Biochemist: The target is a BolA-like protein from Scenedesmaceae: MLRACSRSVANGSLRSALQRCYSAAVQAETEAEKNIAAKIQAGLNAQSISVADTSGGCGAMYSIQVVSEEFKGMSIVKQHQLVTKLLKEQIAEWHGFQLVTKAP

The starting nanobody, numbered sequentially rather than by an antibody scheme, is: QVQLQESGGGLVQAGGSLRLSCAASGSTDSIFSMGWYRQAPGKQREFVAISSGKGTKYAGSVKGRFTISRDNAKNTVYLQMNSLEPEDTAVYYCNVNKDFQWYWGQGTQVTVSA

A model of the two together, with the target as the first chain:
């Protein structure tokens, strides 16, 4: 029994609908968090992105988790560099952040 | 790789003051920021204050009452807590940000009695 993924079936497009359902899962609530997630998603093929302001809405501290197949075969340092390059301007405004990168 | 040693918690009456300290040791080169979070019973850990090269930031609930300061030579961060209220009762955790990771202390209990 397929739930949300099978609801978007049209003639000849089931495979595309299923792939859309398995694309990036984004956990972000505030507009600032969503903007950060969008920048990651625009520059990286991510399967999962989580962004949380951990400073009570001050925008000072963030916790970020990214799962991407692009990280396969990369050192942790390279994985972090890929993400921090995408967020260079945002990180310059932050007082700190945690970044977790994983391959699926 | 970073060890944190907290001190200064205790029991204090409302309106009183406490000073928390947290010394970082181990691989302390290139610490990005040092700060404080707290967790009251039954609540999630919440931000209190942070000190970085960009200055300081405070949670709205403590602004004007708490002051964070940092001694970079000792890799030590302090939290001066004045005008304490019962709502400030929590376990206070030192936080260090280094190499995109967070390091946490064991926590120190602060209890503010009415």
């Amino acid at each position: 029994m397929l739930r949300a993924c099978s609801r978007s079936v049209a003639n000849g497009s089931l495979r595309s609908a299923l792939q859309r359902c398995y694309s990036a899962a984004v956990q972000a609530e505030t507009e600032a968090e969503k903007n950060i997630a969008a920048k990651i998603q625009a520059g990286l093929n991510a399967q999962s992105i989580s962004v949380a302001d951990t400073s009570g809405g001050c925008g000072a501290m963030y916790s970020i988790q990214v799962v991407s197949e692009e990280f396969k075969g990369m050192s942790i340092v390279k994985q972090h560099q890929l993400v921090t390059k995408l967020l260079k301007e945002q990180i310059a405004e932050w007082h700190g952040f945690q970044l977790v990168t994983k391959a699926p | 790789q970073v060890q944190l040693q907290e001190s200064g918690g205790g029991l204090v009456q409302a309106g009183g003051s406490l000073r928390l300290s947290c010394a970082a040791s181990g691989s302390t080169d290139s610490i990005f920021s040092m700060g404080w979070y707290r967790q009251a019973p039954g609540k999630q850990r919440e931000f209190v204050a942070i000190s970085s090269g960009k200055g300081t930031k405070y949670a709205g609930s403590v602004k004007g009452r708490f002051t964070i300061s940092r001694d970079n030579a000792k890799n030590t961060v302090y939290l001066q807590m004045n005008s304490l209220e019962p709502e400030d009762t929590a376990v206070y955790y030192c936080n260090v940000n280094k190499d995109f990771q967070w390091y946490w202390g064991q926590g120190t209990q602060v209890t503010v009695s009415a």

Structural biologist: All the structures and binding effects here are computed predictions, not experimental measurements.

Biochemist: What does Phe32Leu do in the binder's CDR1?

Structural biologist: It is predicted to be very harmful. Phe32 rests against target His95 and Gly96, and with leucine the complex cannot be modelled reliably. Leucine is still hydrophobic, so the ring's size or flatness may be what matters.

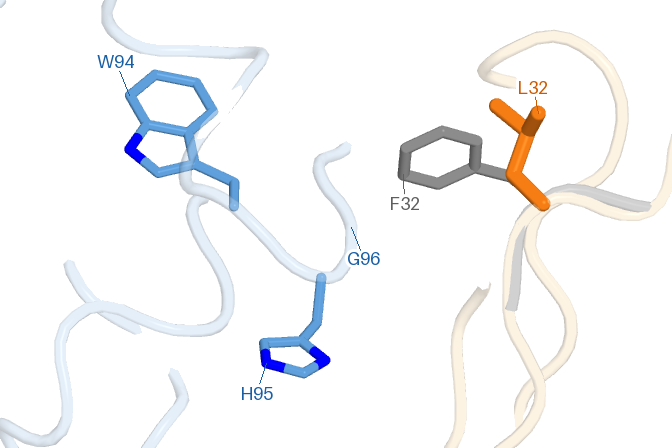
Phe32Leu on the earlier pose, with the old side chain gray, the new one orange, and target Trp94, His95 and Gly96 blue. Throughout, dashed lines are the polar contacts of just the one model drawn; the discussion ignores those that don't recur across predictions.

Biochemist: What about Asn97Asp with Trp102Phe, in CDR3?

Structural biologist: That is a large predicted loss. Binder Asn97 touches target Gly96 and hydrogen-bonds to the target's Phe97 backbone, while Trp102 covers target Thr54, Met61, Tyr62, Ser63, Phe97 and Gln98. The variant has no dependable placement. Burying aspartate's charge could be costly, but neither mutation is isolated.

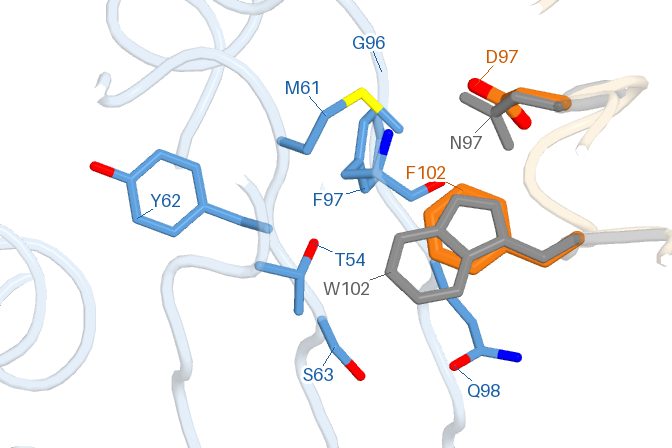
Asn97Asp and Trp102Phe on the earlier pose, near target Met61, Gly96 and Phe97.

Biochemist: And Lys57Val, in CDR2?

Structural biologist: This variant is expected to be a stronger binder and becomes the best design so far. Valine keeps lysine's contacts with target Ala60 and His95 and adds Cys58. A compact nonpolar group plausibly suits those small loop residues.

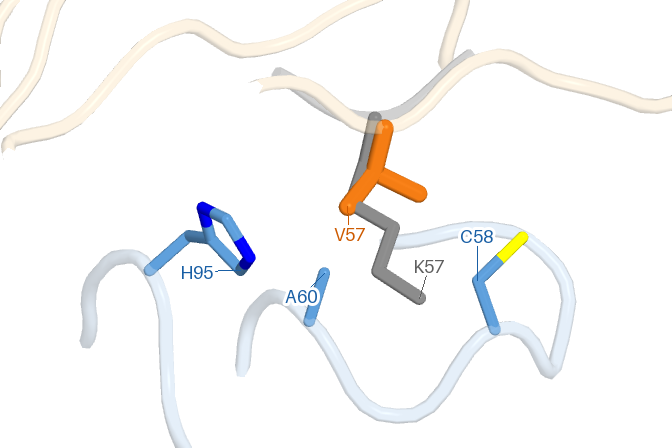
Lys57Val with target Cys58, Ala60 and His95.

Biochemist: With Val57 carried forward, how does Ser52Leu fare?

Structural biologist: It is computed to be strongly unfavorable. Ser52, in CDR2, sits against target His95 and hydrogen-bonds to it. Leucine adds bulk and removes the hydroxyl, either of which could explain why the binding orientation becomes uncertain.

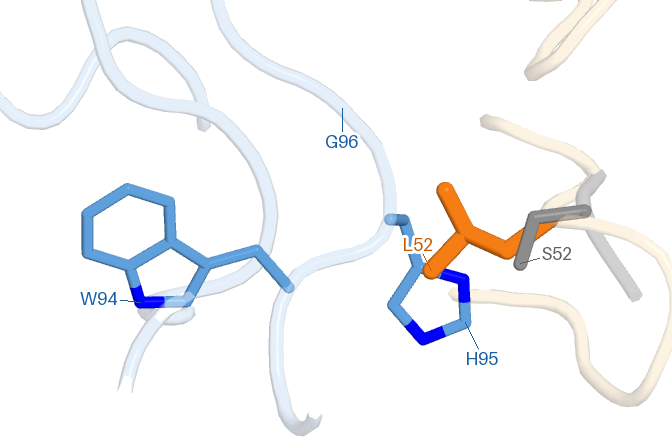
Ser52Leu on the earlier pose, beside target Trp94, His95 and Gly96.

Biochemist: What happens with Phe100Tyr and Trp102Phe together?

Structural biologist: The pair is predicted to be highly deleterious. In CDR3, Phe100 lies against target His80, Thr84 and Phe97, and its backbone hydrogen-bonds to that of target Leu99. The variant adds a hydroxyl there and shrinks the ring over target Met61, but yields no trustworthy structure to show which matters.

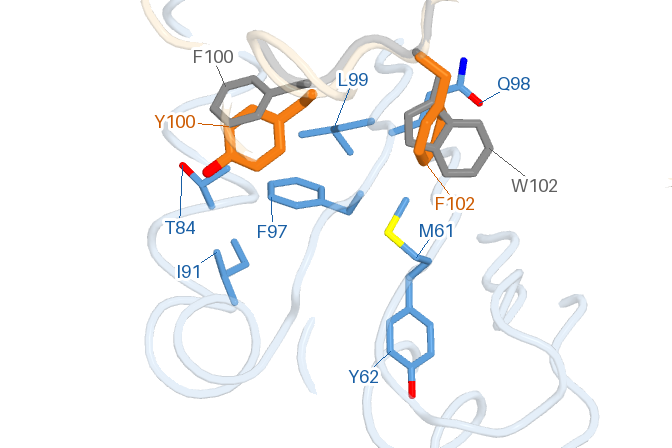
Phe100Tyr and Trp102Phe on the earlier pose, with target Met61, Thr84, Phe97 and Leu99.

Biochemist: How about Ser52Thr with Gly55Arg, in CDR2?

Structural biologist: A much weaker binder is expected. Ser52 bonds to target His95 and Gly55 only grazes it; after the mutations, their placement is unclear. Threonine keeps a hydroxyl, but its methyl might crowd the site, or the loop might need glycine's flexibility.

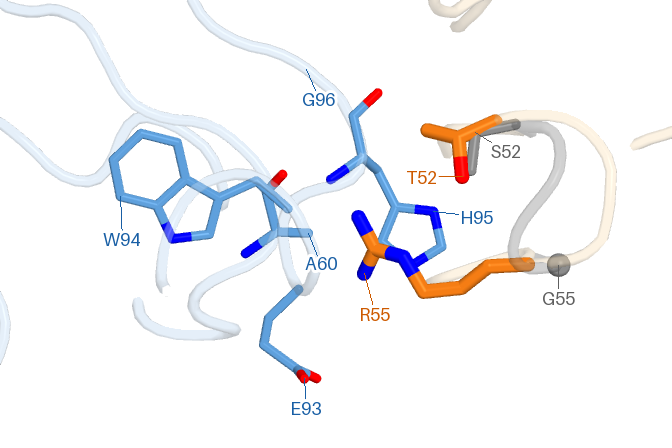
Ser52Thr and Gly55Arg on the earlier pose, near target Glu93, Trp94 and His95.

Biochemist: What does Phe100Val do?

Structural biologist: It is predicted to be beneficial, so the best design so far now carries Val57 and Val100. Valine retains target His80, Phe97 and the backbone bond to Leu99, and trades contact with Thr84 for packing against Leu99. The binder's framework Phe47 also picks up target Met61. Beta-branched residues favor extended backbones, which may suit pairing with this target strand.

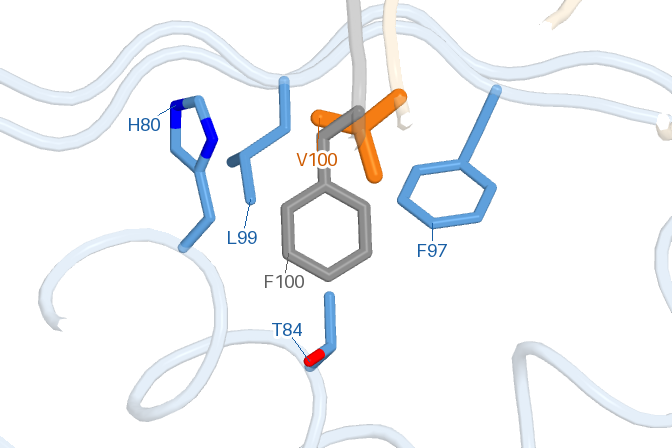
Phe100Val with target His80, Thr84, Phe97 and Leu99.

Biochemist: And Ile50Phe combined with Val100Asn?

Structural biologist: The predicted loss is large. Ile50, in CDR2, contacts target Met61 and His95, while Val100 meets a largely nonpolar patch. No convincing complex emerges for the variant. Phenylalanine may be too bulky, asparagine too polar, or both.

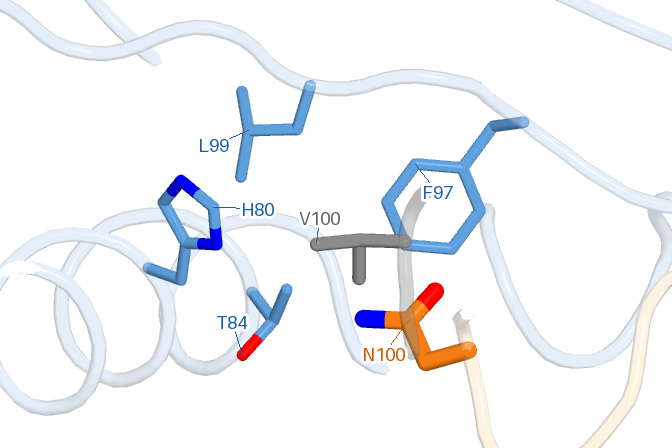
Val100Asn with target His80, Thr84, Phe97 and Leu99.

Biochemist: What about Tyr58Asp in CDR2 and Asn95Ser in CDR3?

Structural biologist: They are predicted to be harmful together. Binder Tyr58 only brushes target Cys58, as binder Asn95 does target Met61, and neither replacement holds a lasting contact. The nanobody shifts, losing a hydrogen bond from its Tyr37 to target Thr54, along with the packing of its Phe47 and Trp102 against target Met61 and Tyr62, respectively. Peripheral residues may help position the central ones.

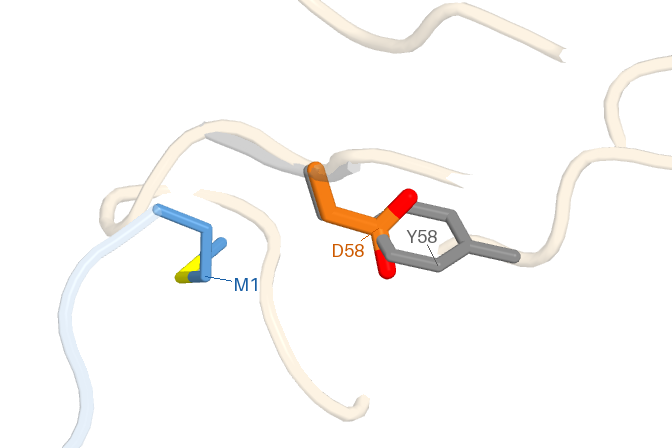
Tyr58Asp and target Met1, with the old binder laid onto the new pose.

Biochemist: How do Ile50Leu and Thr56Tyr fare in CDR2?

Structural biologist: The combination is computed to be unfavorable. Leu50 still meets target Met61 and His95, and Tyr56, like threonine, only skims His95. The cost may lie elsewhere: binder Tyr37 loses a hydrogen bond to target Thr54, and binder Phe47 and Trp102 lose target Met61 and Phe97, respectively.

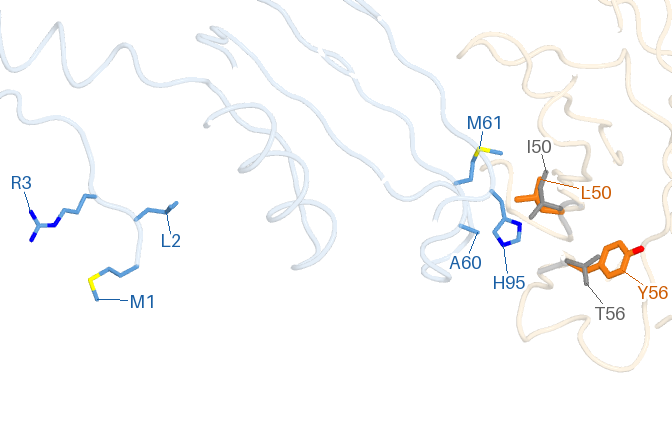
Ile50Leu and Thr56Tyr with target Ala60, Met61 and His95.

Biochemist: What about Ser52His?

Structural biologist: That variant is expected to be a far weaker binder. Histidine can form hydrogen bonds, but its ring probably cannot reproduce serine's short reach to target His95. Where the binder would sit is left unresolved.

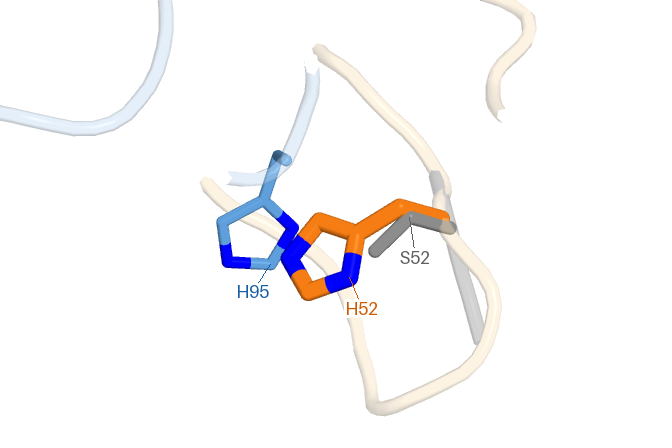
Ser52His on the earlier pose, beside target His95.

Biochemist: And Val57Lys together with Trp102Phe?

Structural biologist: This is a predicted gain, and the best design so far now has Lys57, Val100 and Phe102. Restoring lysine gives up target Cys58 but keeps Ala60 and His95. Phe102 retains target Met61, Phe97 and Gln98 while releasing Thr54, Tyr62 and Ser63. Those lost contacts don't explain the gain. The smaller ring may fit better alongside Val100, which both earlier Trp102Phe variants lack, but the credit belongs to the pair.

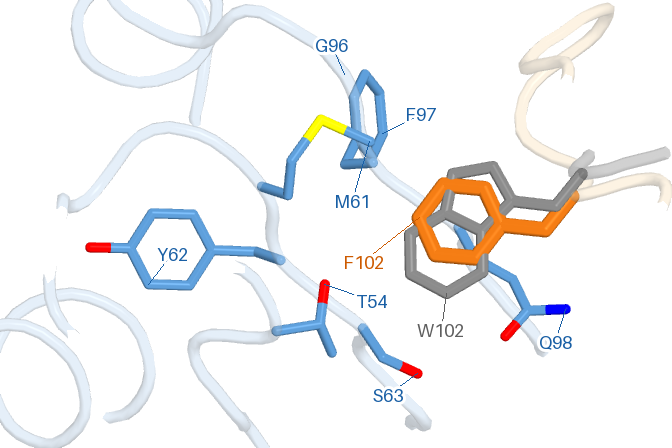
Trp102Phe with target Thr54, Met61, Tyr62, Phe97 and Gln98.

Biochemist: On that background, what does Ser52Ile do?

Structural biologist: It is predicted to be severely deleterious. Isoleucine's branched hydrocarbon cannot replace serine's hydrogen bond to target His95, and no reliable arrangement is found. As with the other replacements, the site seems to need serine's particular fit.

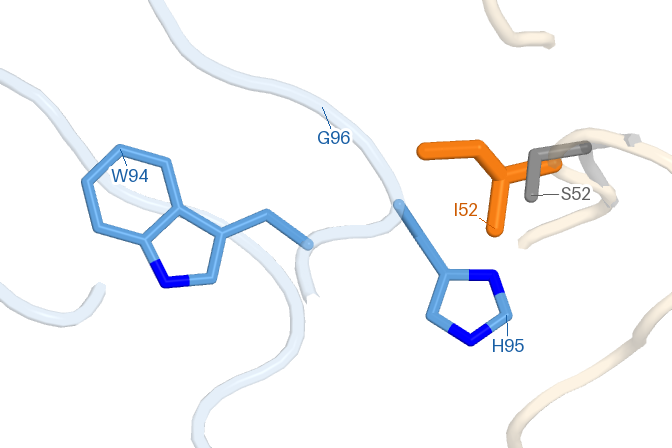
Ser52Ile on the earlier pose, near target Trp94, His95 and Gly96.

Biochemist: How about Phe32Ala with Lys54Arg?

Structural biologist: Together they give a large predicted loss. Lys54, in CDR2, lies along target Ala92, Glu93 and Trp94 and hydrogen-bonds to the Ala92 backbone. Arginine preserves the charge, whereas alanine removes the ring beside target His95. The Phe32Leu result makes that ring a suspect, but the new geometry is too uncertain to clear arginine.

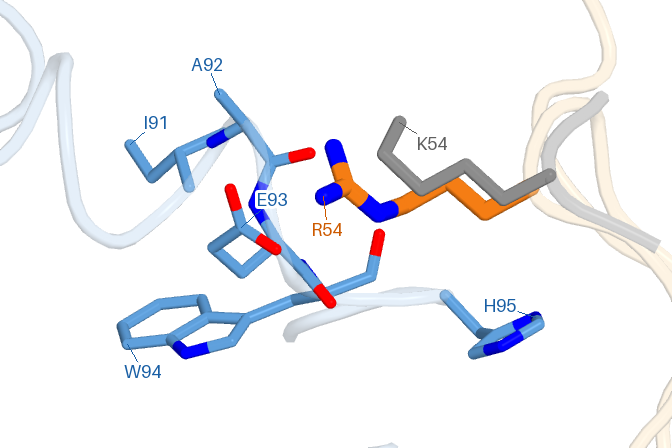
Lys54Arg on the earlier pose, with target Ala92, Glu93 and Trp94.

Biochemist: What happens with Ser30Asn and Val100Tyr?

Structural biologist: The pair is predicted to be neutral and is not carried forward. Neither residue at CDR1 position 30 engages the target consistently. Tyr100 keeps target His80, Phe97 and the Leu99 backbone bond, exchanging Leu99 packing for Thr84, while binder Lys57 gains target Cys58. Preserved backbone pairing may be why a ring is tolerated here.

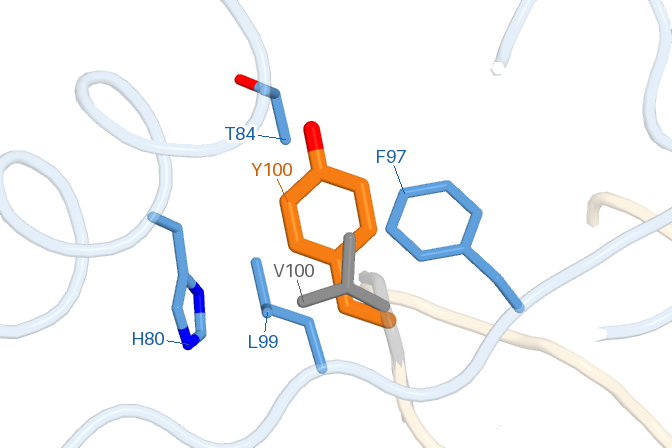
Val100Tyr with target His80, Thr84, Phe97 and Leu99.

Biochemist: And Ser52Ala?

Structural biologist: It is computed to be very unfavorable. Alanine loses serine's hydrogen bond and packing with target His95, the nanobody moves, and its Lys54 no longer bonds to the backbone of target Ala92. Since alanine is smaller than serine, crowding alone cannot explain this position; the hydroxyl itself appears important.

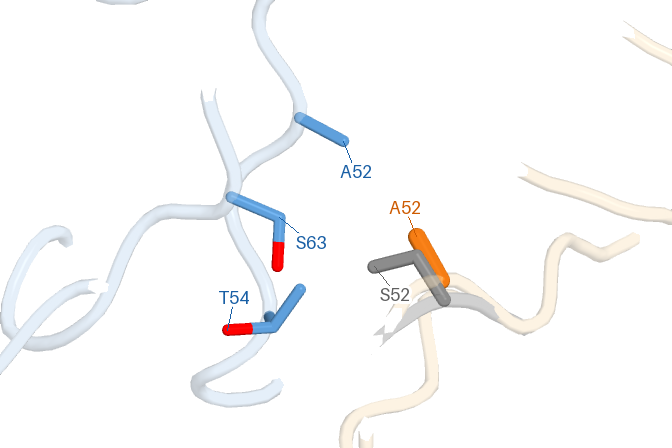
Binder Ser52Ala with target Ala52, Thr54 and Ser63, the old binder laid onto the new pose.

Biochemist: What does Ile50Leu do alone?

Structural biologist: A much weaker binder is expected. Isoleucine fits against target Met61 and His95, and moving its branch point leaves the complex poorly defined. Leucine keeps those contacts in the earlier variant with Thr56Tyr, where the loss is milder, so both shape and background seem to count.

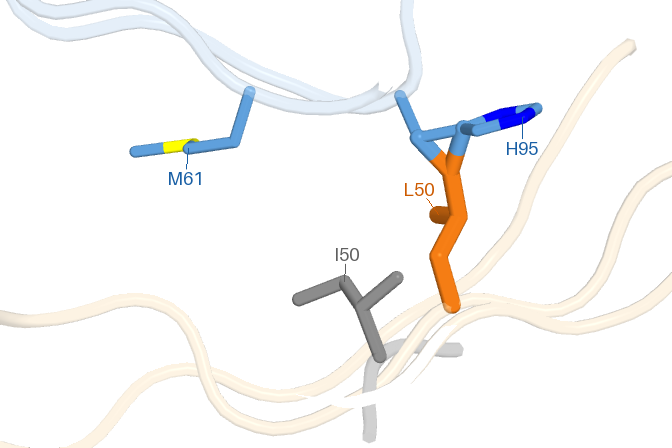
Ile50Leu with target Met61 and His95.

Biochemist: How does Phe32Met fare with Thr56Ser?

Structural biologist: That variant is predicted to be very harmful. Thr56 is only marginally in touch with target His95, whereas Phe32 leans on His95 and Gly96. Flexible methionine may be a poor substitute for a rigid ring, though the mutations are not separated and their contacts cannot be assigned.

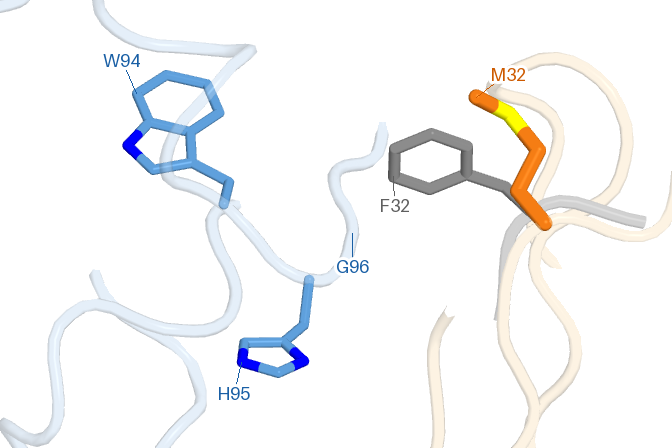
Phe32Met on the earlier pose, beside target Trp94, His95 and Gly96.

Biochemist: What about Gly53Ser with Val100Tyr?

Structural biologist: The result is a large predicted loss. CDR2 position 53 has no persistent target contact before or after. Tyr100 meets target Ile91 and Phe97, losing valine's contacts with His80 and Leu99, including the backbone bond. Because tyrosine is tolerated with Ser30Asn, replacing glycine may distort CDR2, but that remains an inference.

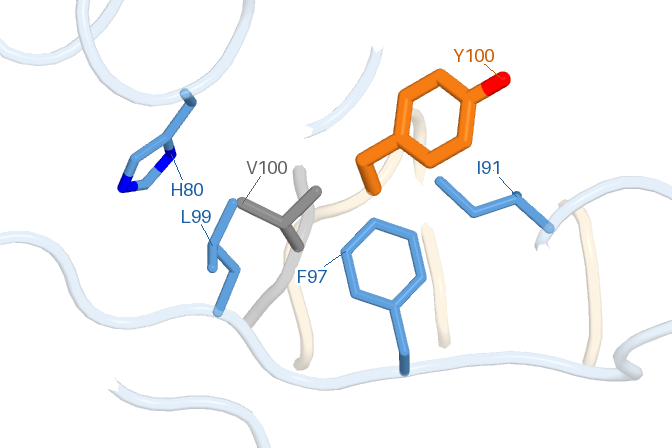
Val100Tyr with target His80, Ile91, Phe97 and Leu99.

Biochemist: Which design is best overall?

Structural biologist: The one carrying Phe100Val and Trp102Phe, with position 57 back to lysine. Its interface is modelled with confidence, and it is expected to be a much stronger binder than the starting nanobody: QVQLQESGGGLVQAGGSLRLSCAASGSTDSIFSMGWYRQAPGKQREFVAISSGKGTKYAGSVKGRFTISRDNAKNTVYLQMNSLEPEDTAVYYCNVNKDVQFYWGQGTQVTVSA

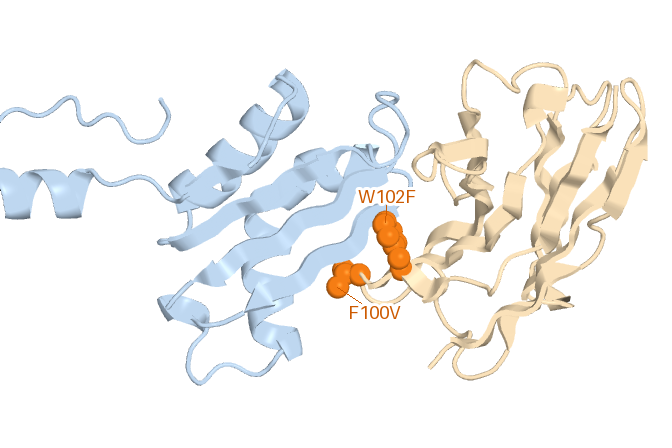
The final complex, with the target pale blue, the binder pale orange, and the Phe100Val and Trp102Phe side chains as orange spheres.

Biochemist: So what does this target want from a binder?

Structural biologist: The predictions favor a close fit around target His95, made by the binder's aromatic Phe32, beta-branched Ile50 and small, hydrogen-bonding Ser52. Binder Lys54 and Lys57 flank that site, though valine also suits position 57. Binder Ser33 and Tyr37, never varied, hydrogen-bond to target His95 and Thr54, respectively.

Along the target strand from Gly96 to Leu99, they favor hydrogen bonds to the backbone from binder Asn97 and Val100, with compact hydrophobic packing from Val100 and Phe102 in combination. Touching more target residues is not necessarily better.

They argue against any tested replacement of binder Ser52, losing the ring at 32 or reshaping Ile50. Less certainly, since the evidence comes from paired mutations, they also disfavor a negative charge at binder position 97 and replacing the CDR2 glycines.